A phenylalanine on an exposed helix lay at the centre of this site, with the binder's framework and all three CDRs gathered around it. It belonged to the target, a DUF4911 domain-containing protein from a Deltaproteobacteria bacterium, and the binder was a nanobody. All the structures and outcomes described here were computed, and none was measured in an experiment.

Target sequence: MESTVQYYRVDRRQIGFLKFILEACDGIVTMSTVDAGLGLISLKIPPGCEGEVTGIMKDLQKDIFMEPFDFRSCCPNI

Starting nanobody: QVQLQESGGGLVQAGGSLRLSCTYSGQISSSAVVGWFRQAPGKERETVATIRWSSGSTQYADAVKGRFTISRDNAKDTVYLEMNSLKPEDTAVYYCASIRYESYGRLELNWGQGTQVTVSS

Predicted complex (target, then binder):
Amino acid sequence: MESTVQYYRVDRRQIGFLKFILEACDGIVTMSTVDAGLGLISLKIPPGCEGEVTGIMKDLQKDIFMEPFDFRSCCPNI
Amino acid sequence: QVQLQESGGGLVQAGGSLRLSCTYSGQISSSAVVGWFRQAPGKERETVATIRWSSGSTQYADAVKGRFTISRDNAKDTVYLEMNSLKPEDTAVYYCASIRYESYGRLELNWGQGTQVTVSS
């Protein structure tokens, strides 16, 4: 089974704080910064952890601007 | 729930050094991350340094690399921030925080009350 990758566009000023928070969740998600200027991050999620990660992101969304980002709809050939 | 209290702030001349302490009560989980943050007047809070509890791995903001060191002493229930070569731009309220993942999507985030650091030229 393979990990899934989800993308979010976030308030770029909060990327450091998000990294701090998600580092505590490294058993179920790994965050990478794709483009700091655009506020674009990726989440690599092991199989079976998607529900927990969705819950975490939904809770964080209450305090931090973020939206799911579909990289393929922006760049269809990637 | 972990409670955190910062100490060691104060007034220091530029080029000087200061060590902040964050004393915690309760037990910090091996899965937790502890960090120092700062907020200057009129500015957003920013991450300064973090330490991962399980490995002791550290990360630093670019503005403080080579000047600040985060460390811990589990025997004293304390996390430190050693600040060297201080600049007036380092003036801020410094906060200690801990975050751990519980389960089922729940996070435990705890903040200290902050300690003022003022660096005069």

Numbering runs sequentially along each chain and follows no antibody scheme. The central phenylalanine, F20, formed a hydrophobic face with target residues F17, I21 and A24, which the nanobody covered with V33, F37, T50, I99 and W111. Binder R52 and Q59 met the target's charged K19, E23 and D26, while CDR3 reached across to E52 and I56 on another target helix. Each substitution was made in the working design, meaning the best one so far, and judged against it.

L109I, in CDR3, sent computed binding sharply down. The leucine had only grazed target F17 and F20, yet with isoleucine the nanobody could not be placed reliably. Moving the branch closer to the backbone may have disturbed the base of the loop.

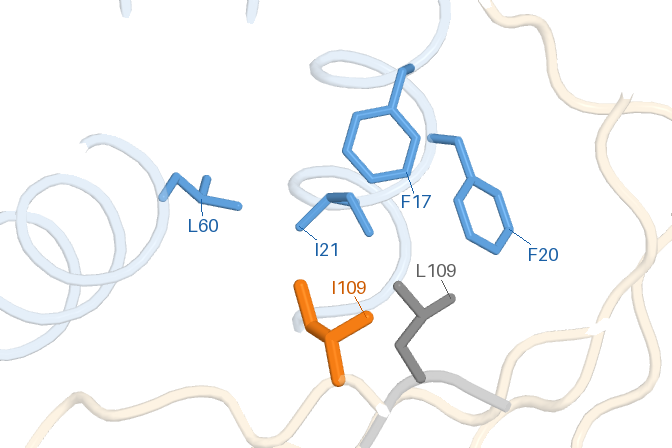
L109I is shown with the old side chain in gray, the new one in orange and target F17, F20, I21 and L60 in blue. Only one of the repeated predictions is pictured each time, with dashes for its possible hydrogen bonds; the text counts only contacts that most of the models share.

With I99M, also in CDR3, predicted affinity fell steeply. Isoleucine had rested against target F20, I21 and A24, in the middle of the hydrophobic face, and the methionine design gave no trustworthy complex. Methionine is also nonpolar, so its greater length and flexibility were the likelier problems.

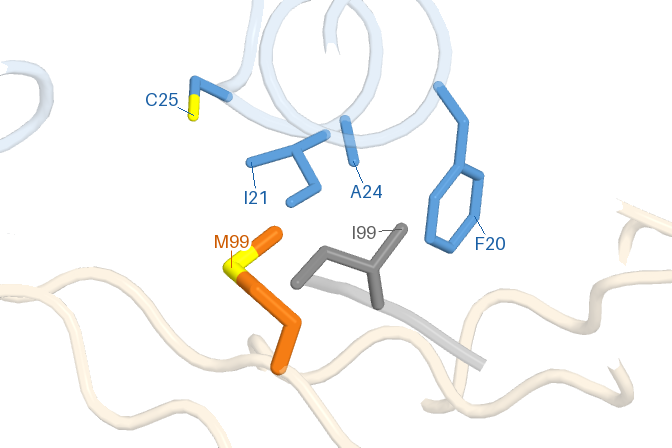
I99M is shown beside target F20, I21, A24 and C25.

The CDR1 substitution S31D came out far behind in the prediction. Serine had made only marginal contact with target A24, and aspartate left the binding mode uncertain. A new negative charge may have been unwelcome on a surface carrying target E23 and D26.

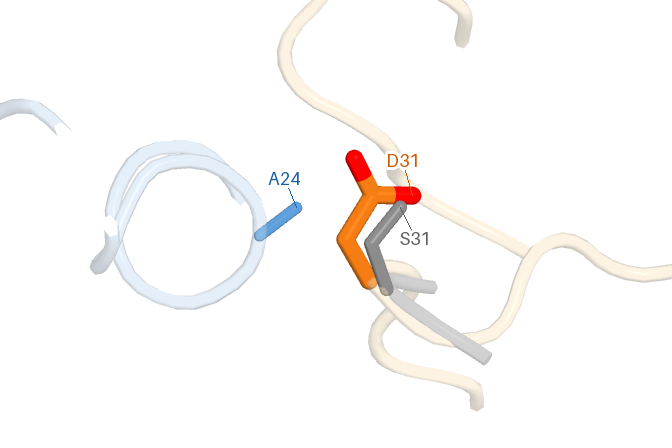
S31D is laid onto the earlier design's pose, next to target A24.

Y104S, in CDR3, reduced predicted binding. The tyrosine had hydrogen-bonded to target E52 through its backbone, and the serine design had no well-defined position on the target. Serine has the same backbone groups, so that contact did not explain the loss.

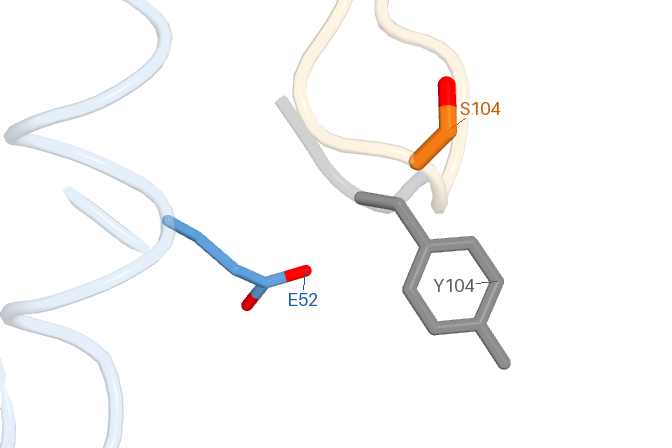
Y104S appears with target E52.

Computed binding went down a long way with G105F. This CDR3 glycine had skimmed target E52 and I56, and no dependable arrangement emerged with phenylalanine. The loop may have had little room here, or needed a backbone conformation that glycine adopts most easily.

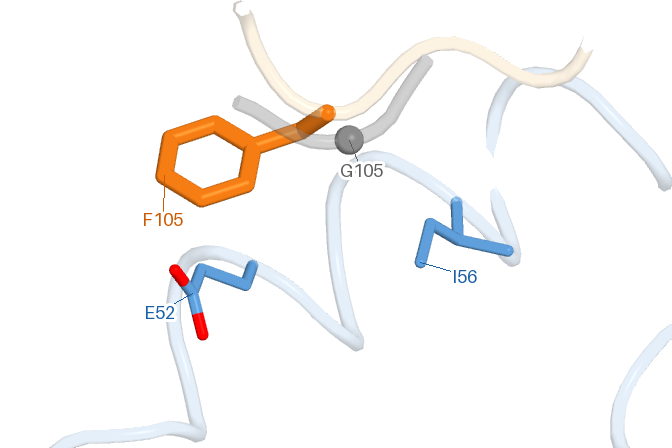
G105F is drawn with target E52 and I56.

S103G, in the same loop, improved predicted binding and was carried into the working design. Serine and glycine both made only light contact with target E52, so the contacts offered no explanation. Glycine may have allowed CDR3 to turn with less strain.

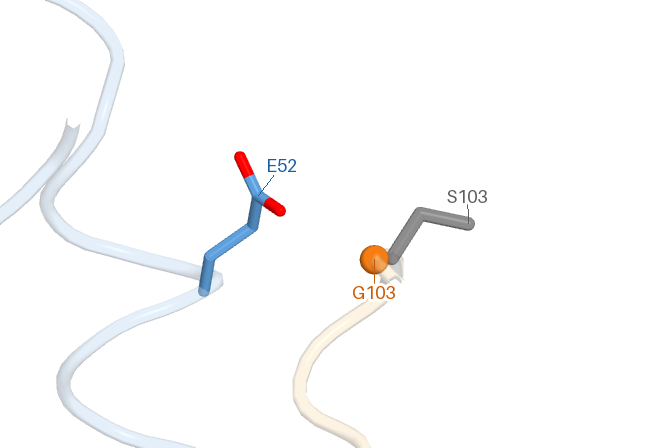
S103G is shown near target E52.

Predicted affinity fell with R100G, also in CDR3. Both residues lay just within reach of target A24, and binder L107 even gained a contact with target C25. The cost may therefore have arisen within the loop, perhaps from extra flexibility between the binder's I99 and Y101, which both leaned on the target.

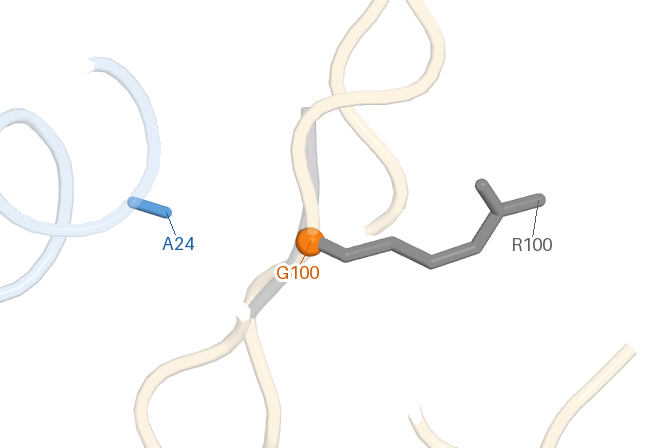
R100G is shown alongside target A24.

R52K, in CDR2, came out ahead in the prediction and joined S103G in the working design. Lysine kept the hydrogen bond to the backbone of target E23 and the salt bridge to target D26, while giving up arginine's packing against both. Elsewhere, binder L109 settled against target F20. The slimmer cation plausibly satisfied this acidic edge while letting the hydrophobic face seat better.

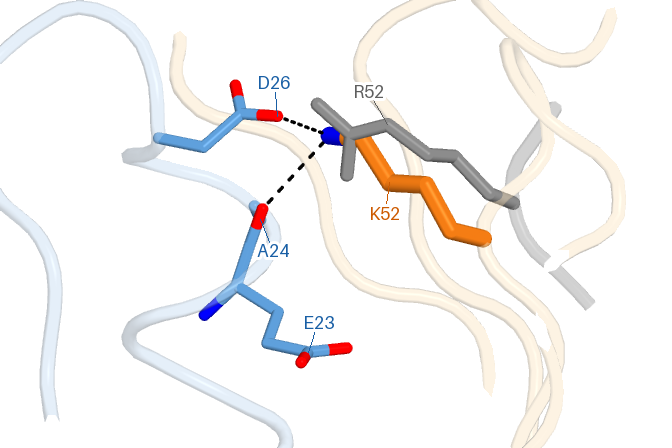
R52K appears with target E23, A24 and D26.

Predicted binding was reduced by Y101N, in CDR3. Tyrosine had lain against target C25, I28 and I56 and hydrogen-bonded to target E52. Asparagine kept the hydrogen bond and the C25 contact but lost both isoleucines, which suggests that the ring's hydrophobic reach mattered in addition to the polar link.

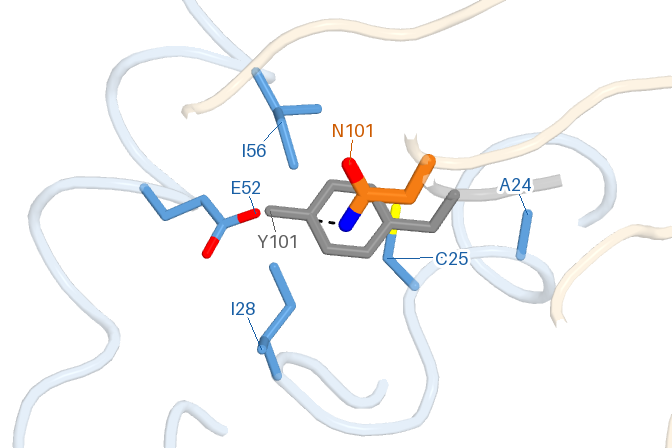
Y101N is drawn among target A24, C25, I28, E52 and I56.

G35P, at the end of CDR1, lowered predicted affinity greatly. Glycine had just brushed target F20, and the proline design could not be positioned with any certainty. Proline adds bulk and removes a backbone hydrogen-bond donor, either of which could have upset the strand beside that ring.

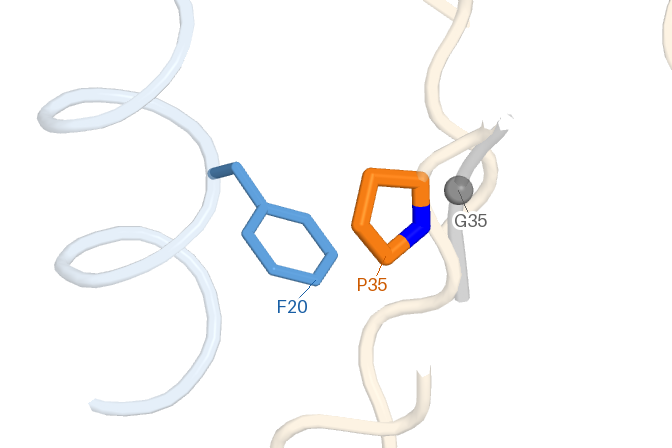
G35P is overlaid on the earlier design's pose, with target F20.

With V33Y, in CDR1, computed binding dropped heavily. Valine had fitted against target F20, E23 and A24, whereas tyrosine yielded no convincing complex. A large ring was probably hard to accommodate so close to the helix.

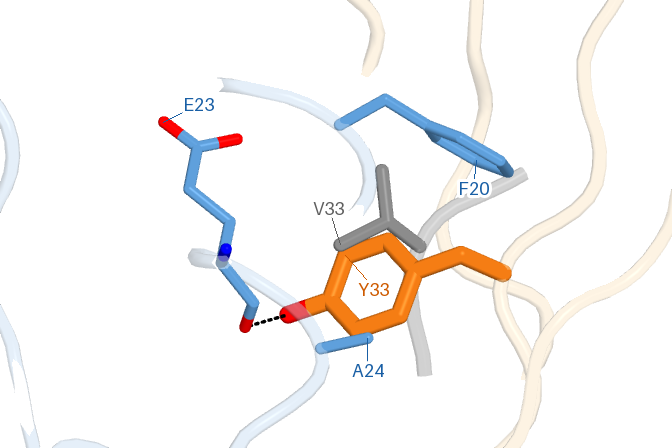
V33Y is shown against target F20, E23 and A24.

The CDR3 substitution G105K finished far behind in the prediction. Glycine's glancing contacts with target E52 and I56 gave way to an unresolved binding mode, even though lysine might have paired with the glutamate. Since an aromatic and a cationic residue had both fared badly, space or backbone shape seemed to matter more here than side-chain chemistry.

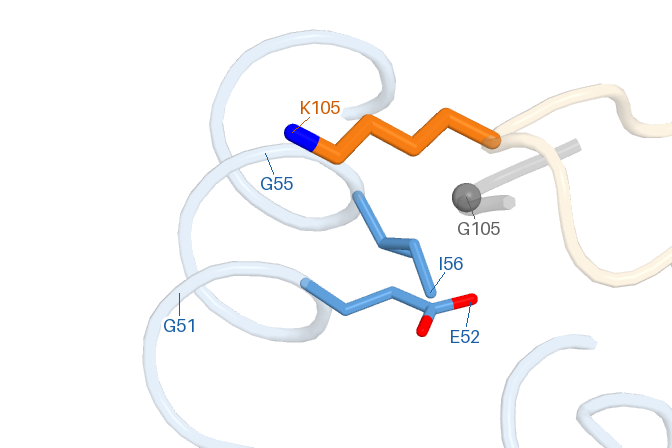
G105K appears beside target G51, E52, G55 and I56.

Predicted affinity rose with I99V, in CDR3, and the working design became R52K/I99V/S103G. Valine retained the contacts with target F20, I21 and A24, and binder L107 now reached target I56. Removing a single carbon while keeping the beta branch may have let the loop lie more snugly across the helices.

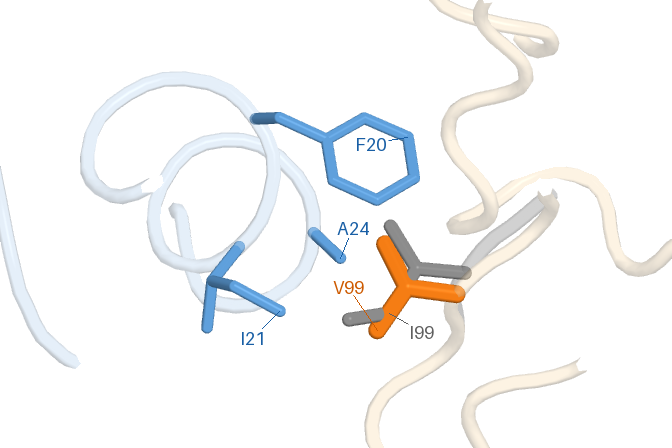
I99V is drawn with target F20, I21 and A24.

At the same position, V99L greatly reduced predicted binding. Valine had nestled among target F20, I21 and A24, but leucine produced no reliable placement. Leucine is the same size as the original isoleucine, so shape was the likely cause. Like methionine, it lacks the beta branch that valine and isoleucine share.

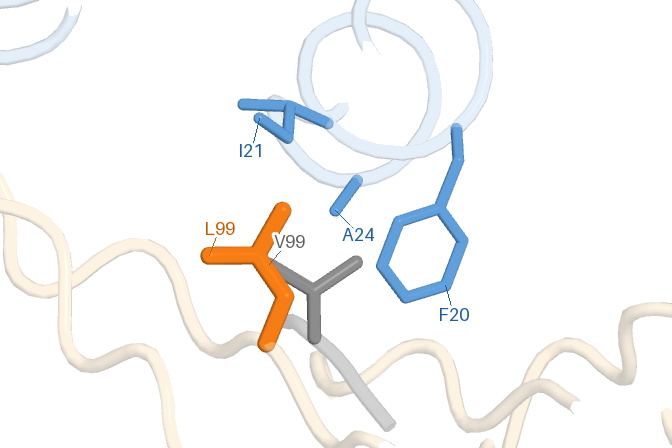
V99L is shown next to target F20, I21 and A24.

V33Y, now made in CDR1 of the updated working design, again came out far behind in the prediction. This time the complex was interpretable, and tyrosine touched target F20, E23 and A24 as valine had. However, binder K52 lost its hydrogen bond to the target E23 backbone, and binder L109 came away from F20. A new backbone hydrogen bond from binder G105 to target E52 and a contact between binder L107 and target C25 did not compensate. The ring appeared to have shifted the nanobody on the helix.

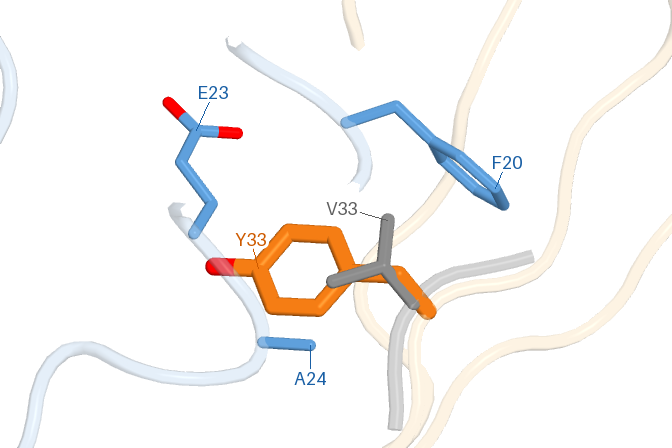
V33Y appears with target F20, E23 and A24.

A97L, at the start of CDR3, drove computed binding far down. Alanine had contacted target F20, and leucine extended to target F17 as well. Once more, binder K52 lost its bond to the target E23 backbone and binder L109 lost its hold on F20. Seeing the same losses as with V33Y suggested that extra bulk near F20 wedged the surfaces apart, even when it added a local contact.

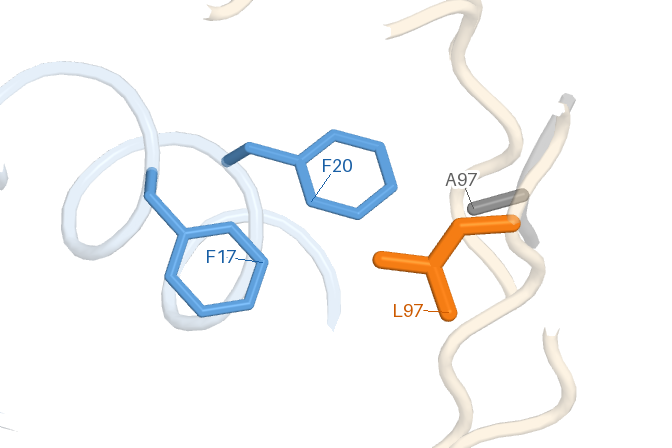
A97L is drawn beside target F17 and F20.

Predicted binding was essentially unchanged by Y104N, in CDR3, and the substitution was not kept. Asparagine preserved the backbone hydrogen bond to target E52, although binder L107 slipped off target I56. The aromatic ring thus seemed dispensable, at least in this background, and the earlier result with serine remained unexplained.

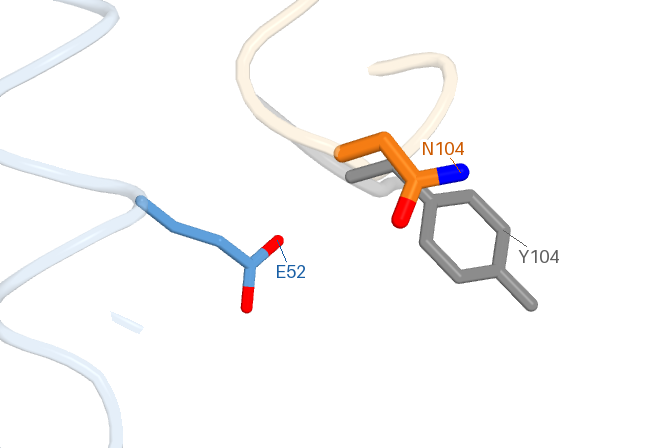
Y104N is shown with target E52.

R100M came out about level in the prediction, so the working design retained its CDR3 arginine. Methionine made the same faint contact with target A24, and binder L107 picked up target C25, as it had with glycine here. Taken together, the two designs suggested that this position benefited from a side chain but did not need a positive charge.

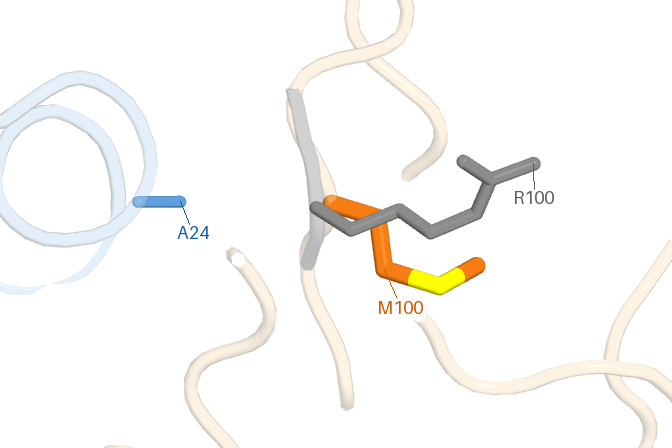
R100M appears near target A24.

With G35R, in CDR1, predicted affinity fell sharply. Glycine had sat at the edge of target F20, and the arginine design found no credible binding position. Arginine and proline have little in common, so the simplest reading was that the target's ring needed the space glycine left open.

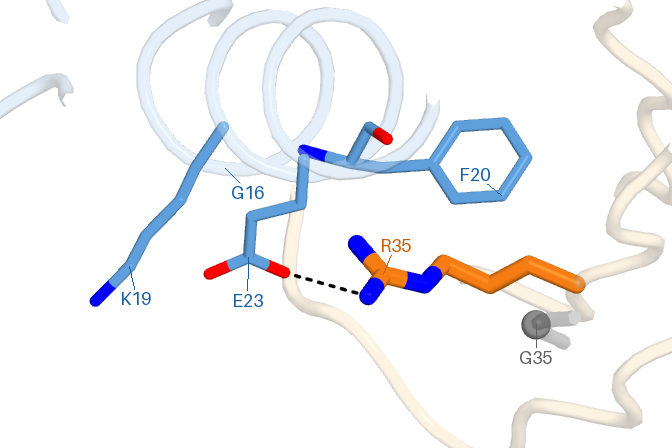
G35R is drawn among target G16, K19, F20 and E23.

The best design overall was R52K/I99V/S103G. Its predicted binding was much improved over that of the starting nanobody, and its interface was modelled with moderate confidence.

Final nanobody: QVQLQESGGGLVQAGGSLRLSCTYSGQISSSAVVGWFRQAPGKERETVATIKWSSGSTQYADAVKGRFTISRDNAKDTVYLEMNSLKPEDTAVYYCASVRYEGYGRLELNWGQGTQVTVSS

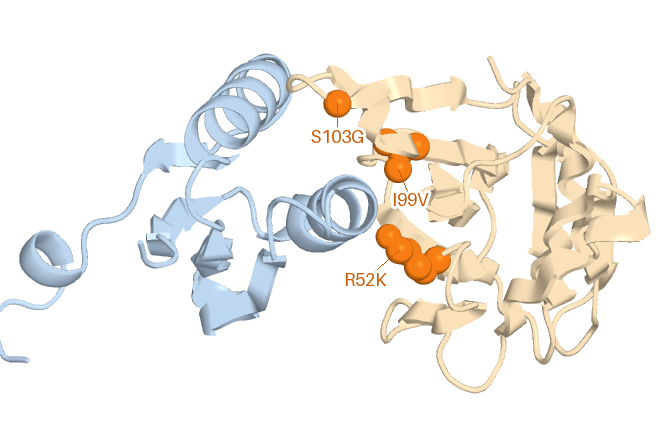
The whole final complex is shown with the target in pale blue, the binder in pale orange and the substitutions R52K/I99V/S103G as orange spheres.

For this target, the predictions favored a close, uncrowded hydrophobic fit around its F17, F20, I21 and A24. On the binder, that meant compact residues at the centre: valine at 33, glycine at 35, alanine at 97 and a beta-branched residue at 99, with valine ahead of isoleucine. Leucine was preferred to isoleucine at 109. Binder F37, T47, T50, L107 and W111 completed the modelled surface, although they were never varied.

Around that centre, the predictions favored a cation at binder position 52, lysine over arginine, to meet target D26 and the E23 backbone. They also favored tyrosine at binder position 101, where it spanned target C25, I28 and I56 while bonding to E52. The binder's CDR3 did best with glycine at 103 and 105, and it tolerated methionine at 100 and asparagine at 104. The substitutions to avoid were aspartate at 31, glycine at 100, serine at 104, large side chains at 105 and, most consistently, added bulk around the target's F20.